User: What is the target?

Reply: It is a CRP-like cAMP-binding protein from Dinghuibacter, possibly just one domain of it.

User: Here is the target: MNDFFNTINDIVPLAKEVQMALAKTIRILRLERGQPWIREGDSAHHLAFISEGYLRKYRLREGREVTEGFYFDNAFAADLPPVLTGRPVRCSLVAMERTELFLLPYAVLGMLARDHPSIEHLVRTLVERDFIAWYYRYMELLTTPLPERYVQFVQDHPLVLERAEARHVATFLGMTNQQFSRARAGHA

And the starting minibinder: MDDDFPDEDKKDYVRFFASMFRVYMPYLSPELRKFMDFLLKVMKSIASSDDEDINEEFDELRRRAKR

Where does it sit?

Reply: Mainly along a helical stretch of the target rich in nonpolar residues, including Phe131, Trp134, Tyr135, Tyr138 and Leu142. The target's Pro81 and Leu84 lie alongside, and Arg59 and Arg61 add positive charge. All structures and binding effects here are predictions from modelled interfaces, not measurements.

User: The first trial is D3A. What happens?

Reply: The binder's loop residue Asp3 only grazes the target's Leu146 and Gln179. Predicted affinity holds steady, so the start remains the running best. Alanine makes no lasting contact, suggesting little depends on this side chain.

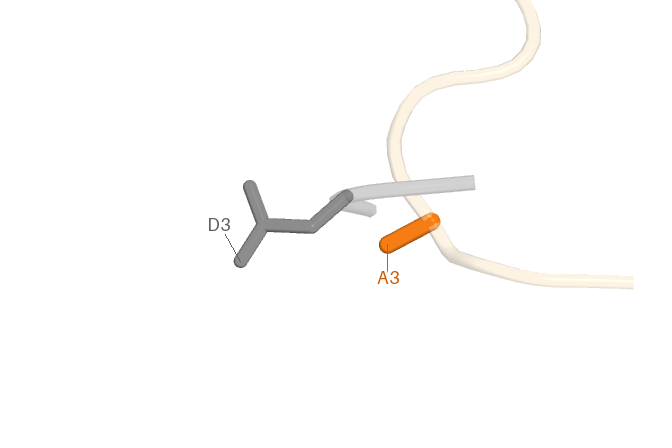
D3A, with the old binder overlaid on the new pose, the old side chain gray and the new orange; target residues, blue in close-ups, are too distant to appear. In every panel, a dashed line is a polar contact in that particular model; the text counts only contacts that most of the models share.

User: What about F21Y, in the first helix?

Reply: The binder's Phe21 rests against the target's Phe131, Trp134 and Tyr135. The calculation has no preference, so Phe21 stays. Tyrosine keeps only Phe131, but the binder repositions and gains contacts elsewhere, which may compensate.

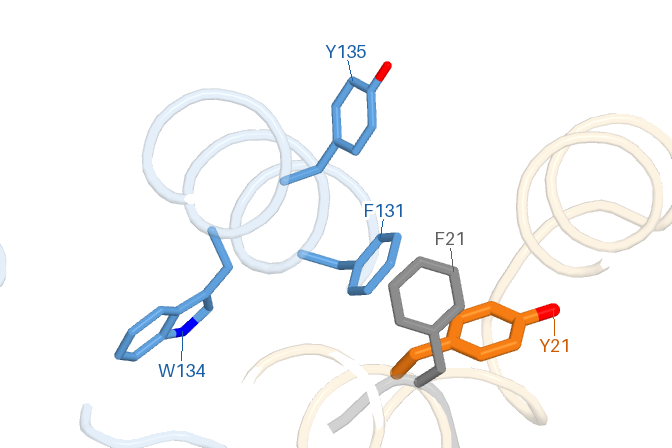
F21Y with the target's Phe131, Trp134 and Tyr135.

User: And L39F, in the second helix?

Reply: The binder's Leu39 leans on the target's Tyr135. Binding is about as likely, by the model, and leucine stays. Phenylalanine meets the same partner, so the extra bulk apparently adds little.

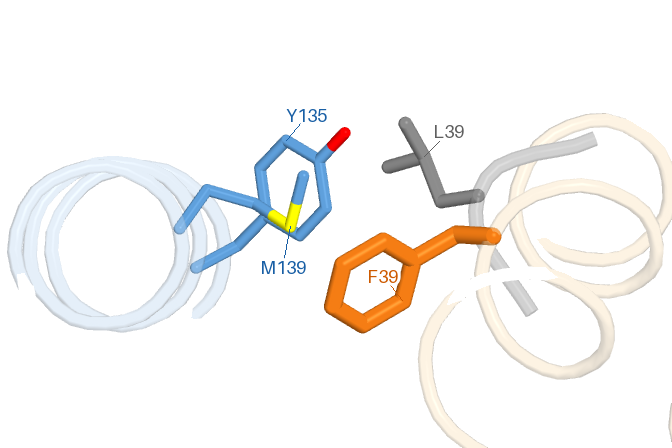
L39F with the target's Tyr135 and Met139.

User: How does V23I fare?

Reply: The binder's Val23, in the first helix, touches the target's Pro81, Leu84 and Thr85. Predicted affinity rises, making this the running best. Isoleucine keeps those partners, and its extra carbon probably fills the space more snugly.

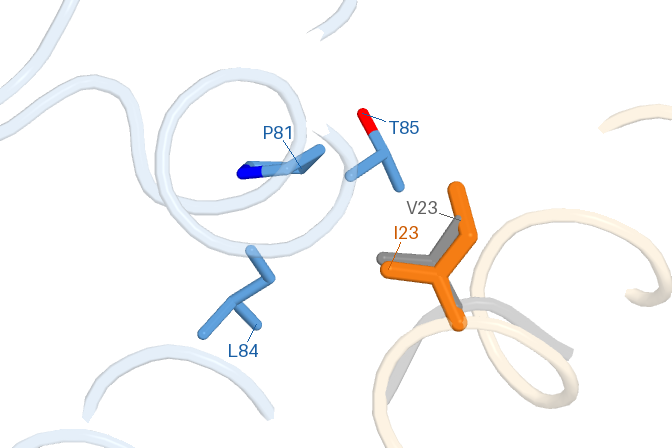
V23I with the target's Pro81, Leu84 and Thr85.

User: What does L32F do?

Reply: The binder's Leu32, in the second helix, contacts the target's Glu128 and Ile132. The calculation favors the substitution, and it is carried forward. Phenylalanine also reaches the target's Phe131, plausibly adding useful contact between aromatic rings.

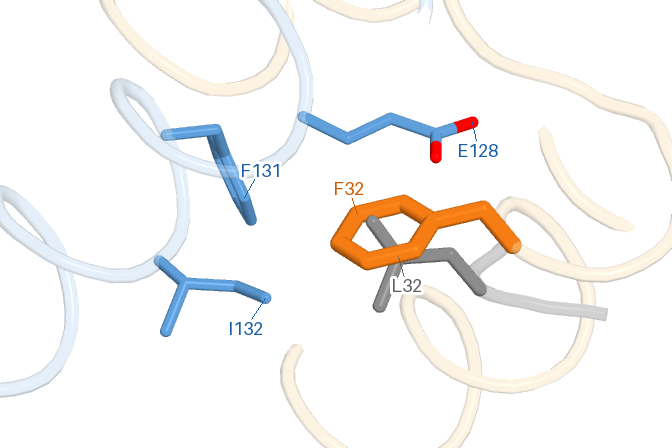
L32F with the target's Glu128, Phe131 and Ile132.

User: And F17M?

Reply: The binder's Phe17, in the first helix, lies against the target's Trp134, Tyr135 and Tyr138. This design is more likely to bind, by the model, and becomes the running best. Methionine retains those neighbors and adds the target's Met139, perhaps because a flexible chain fits between the rings more easily.

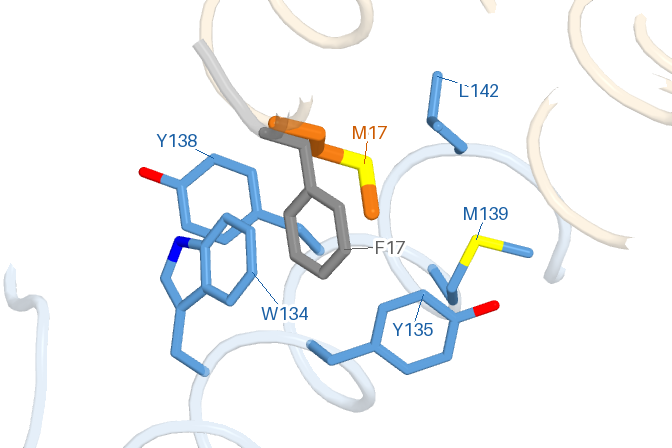
F17M with the target's Trp134, Tyr135, Tyr138, Met139 and Leu142.

User: What about Y13M, F16E and F58L together?

Reply: In the binder's first helix, Tyr13 touches the target's Tyr138, Leu141 and Leu142, while Phe16 touches Trp134 and Tyr138. The binder's Phe58, in the third helix, has no lasting partner. Predicted affinity rises, and all three join the running best.

Met13 keeps the same partners, and Leu58 still has none. Glu16 forms salt bridges to the target's Arg59 and Arg61 and a hydrogen bond to Tyr138, while the binder's Asp4 pairs with the target's Arg149. Matching charges may help, but no substitution can be credited individually.

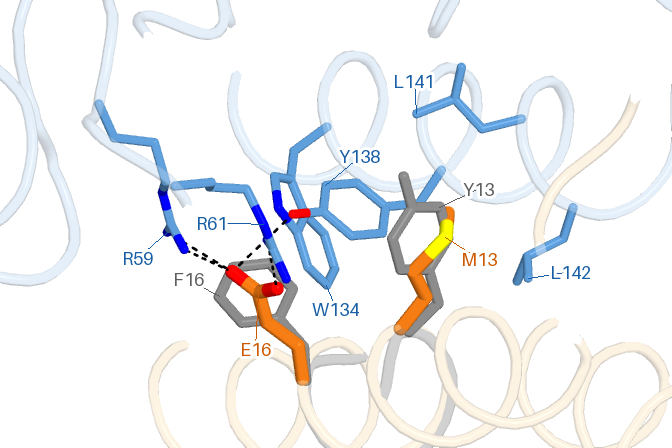
Y13M and F16E with the target's Arg59, Arg61, Trp134, Tyr138, Leu141 and Leu142.

User: How does M20T do?

Reply: The binder's Met20, in the first helix, spans the target's Pro81 and Trp134. The calculation strongly disfavors the substitution, so methionine stays. Threonine reaches only Trp134, and is probably too short and polar to fill this gap.

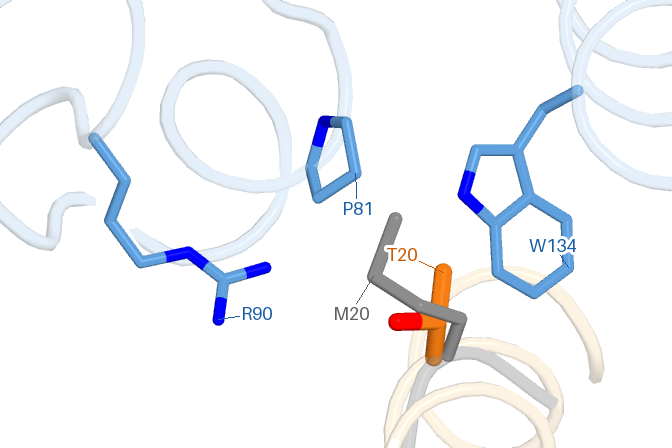
M20T with the target's Pro81, Arg90 and Trp134.

User: And F5L, M20T and F21I combined?

Reply: The binder's loop residue Phe5 touches the target's Leu141, Met20 spans Pro81 and Trp134, and Phe21 now meets Phe131 and Tyr135. Predicted affinity falls sharply, and none is kept. Leu5 loses contact, Thr20 loses Pro81, and Ile21 trades Tyr135 for Trp134. M20T could account for the drop by itself, leaving the others' effects unclear.

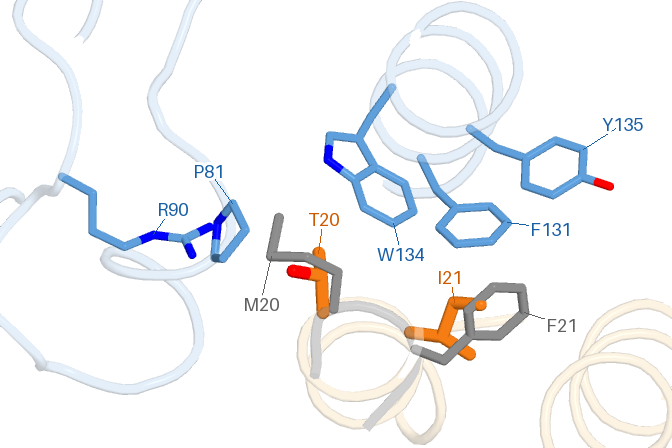
M20T and F21I with the target's Pro81, Arg90, Phe131, Trp134 and Tyr135.

User: What does F5A do?

Reply: It removes the binder's ring that touches the target's Leu141. Predicted affinity is essentially unchanged, and Phe5 stays. Alanine has no lasting partner, and the salt bridge from the binder's Asp4 to the target's Arg149 disappears, so both interactions look dispensable.

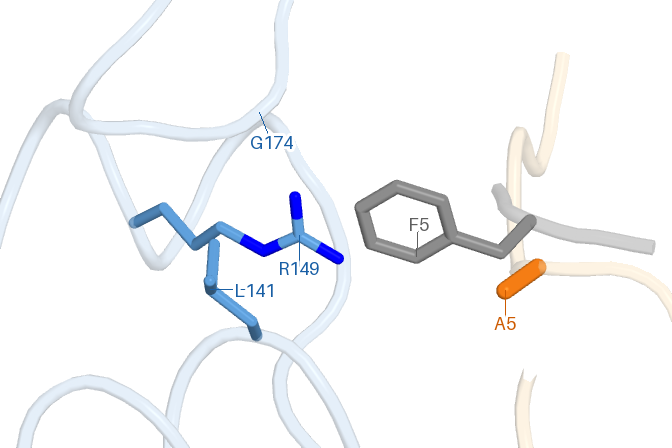
F5A with the target's Leu141, Arg149 and Gly174.

User: What about E16W, M36L and I46A together?

Reply: The binder's Glu16 engages the target's Arg59, Arg61 and Tyr138. In the second helix, Met36 touches the target's Phe131, and Ile46 touches Met139, Leu142 and Thr143. The calculation rates the combination about equal, so the running best stands.

Trp16 gives up the salt bridges and lies against the target's Trp134 and Tyr138. Leu36 keeps Phe131, and Ala46 merely brushes the old partners. The salt bridges seem replaceable, though gains and losses may cancel here.

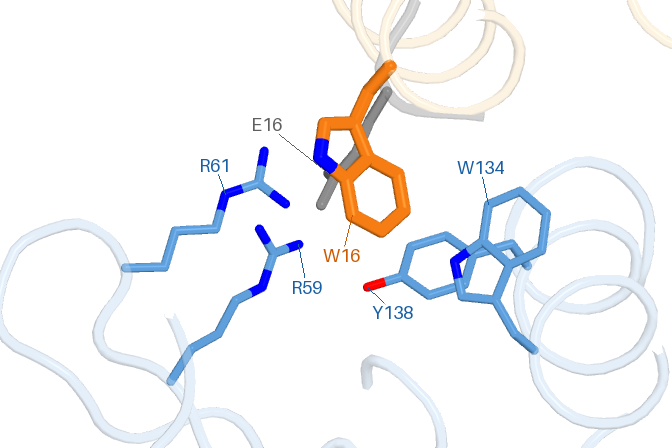
E16W with the target's Arg59, Arg61, Trp134 and Tyr138.

User: And F21I alone?

Reply: The binder's Phe21 sits against the target's Phe131 and Tyr135. With isoleucine, binding is much less likely, by the model, so Phe21 stays. Only Phe131 remains in contact, and several hydrogen bonds vanish elsewhere. Tyrosine also lost Tyr135 yet was tolerated, so the aromatic shape probably matters more than that contact.

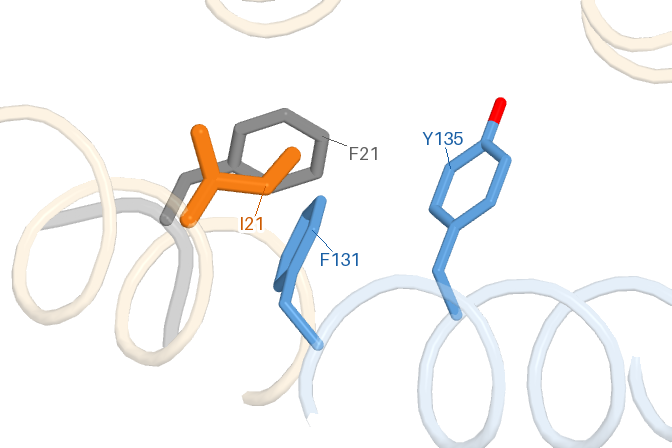
F21I with the target's Phe131 and Tyr135.

User: How do V14A, Y24A and F32Y fare together?

Reply: In the binder's first helix, Val14 touches the target's Leu142, while Tyr24 nestles among Leu80, Pro81, Leu84, Val127 and Phe131 and hydrogen-bonds to Asp130. The binder's Phe32 meets the target's Glu128, Phe131 and Ile132. The set is heavily disfavored by the calculation and is dropped.

Ala14 loses contact, Ala24 keeps only Pro81 and Phe131, and Tyr32 loses Phe131. Emptying Tyr24's pocket is a plausible cause, but this trial cannot separate the substitutions.

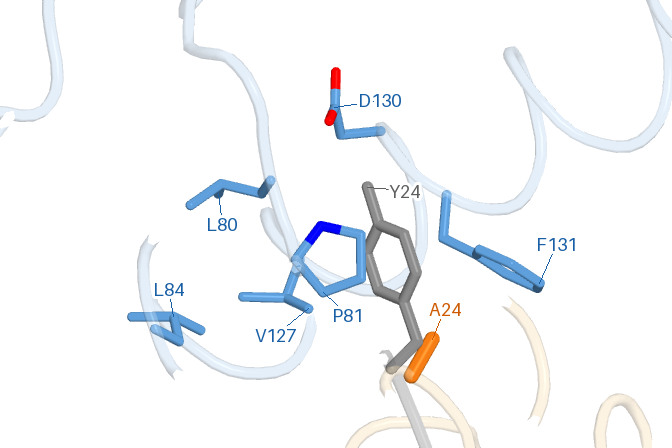
Y24A with the target's Leu80, Pro81, Leu84, Val127, Asp130 and Phe131.

User: What about D3N?

Reply: The backbone of the binder's Asp3 now hydrogen-bonds to the target's Gln179. Predicted affinity hardly moves, and aspartate stays. Asparagine loses that bond and only skims the target's Leu146, again suggesting a peripheral position.

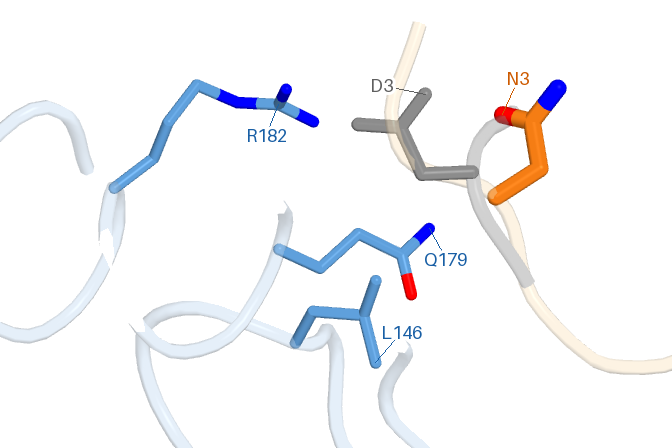
D3N with the target's Leu146, Gln179 and Arg182.

User: And E57L?

Reply: The binder's Glu57, in the third helix, has no lasting contact with the target. Predicted affinity falls steeply, so glutamate stays. Leucine has no partner either, and although some contacts change elsewhere, they offer no clear explanation.

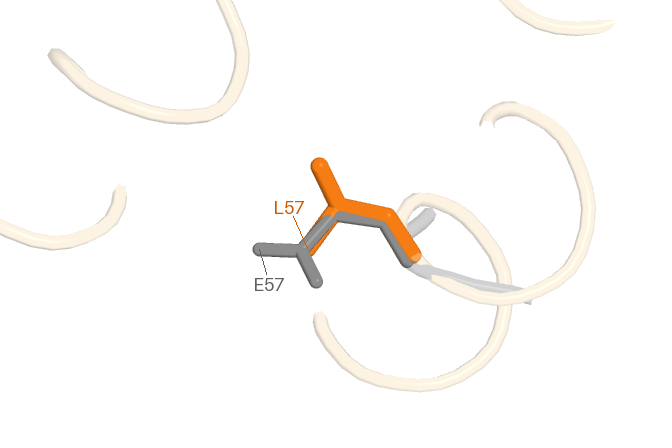
E57L, with no target residue near enough to draw.

User: What does F32L do?

Reply: The binder's Phe32 contacts the target's Glu128, Phe131 and Ile132. Restoring leucine makes binding less likely, by the model, so phenylalanine stays. The Phe131 contact disappears, mirroring the earlier gain and supporting the inference that the ring's reach helps.

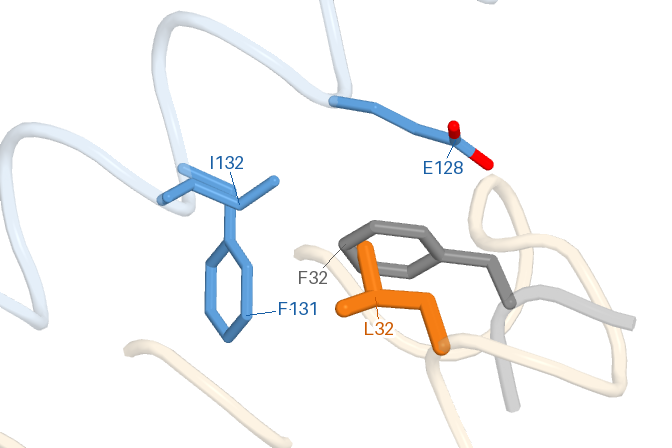
F32L with the target's Glu128, Phe131 and Ile132.

User: Which design is best overall?

Reply: The one carrying Y13M, F16E, F17M, V23I, L32F and F58L. Its predicted affinity is far above the start's, and its interface is confidently modelled.

Its sequence is: MDDDFPDEDKKDMVREMASMFRIYMPYLSPEFRKFMDFLLKVMKSIASSDDEDINEELDELRRRAKR

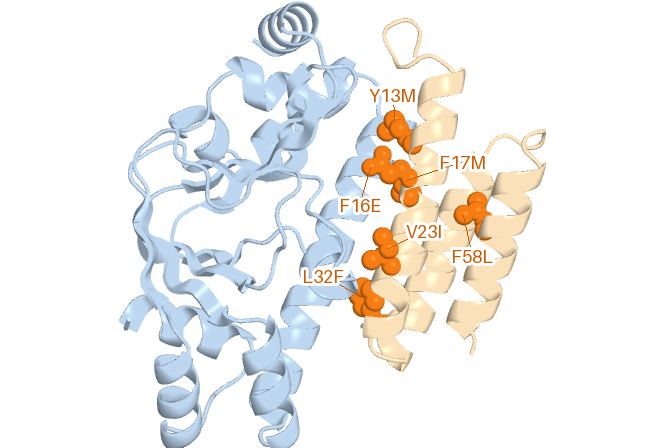
The final complex, with the target pale blue, the binder pale orange and side chains that differ from the start as orange spheres.

User: So what does this target want from a binder?

Reply: The predictions favor nonpolar side chains fitted closely around the target's aromatic helix and its Pro81 patch. On the binder, that means flexible methionine at 17, long methionine at 20, an aromatic ring at 21, isoleucine at 23 and phenylalanine at 32. The binder's Tyr24 also looks central, though it was never changed alone. Glutamate at 16 suits the target's arginines but appears optional, and binder positions 3, 5 and 39 tolerate the changes tried.

The predictions argue against threonine at 20, isoleucine at 21, leucine at 32 and the combination of V14A, Y24A and F32Y. They also disfavor leucine at 57, even though that binder position lies outside the interface.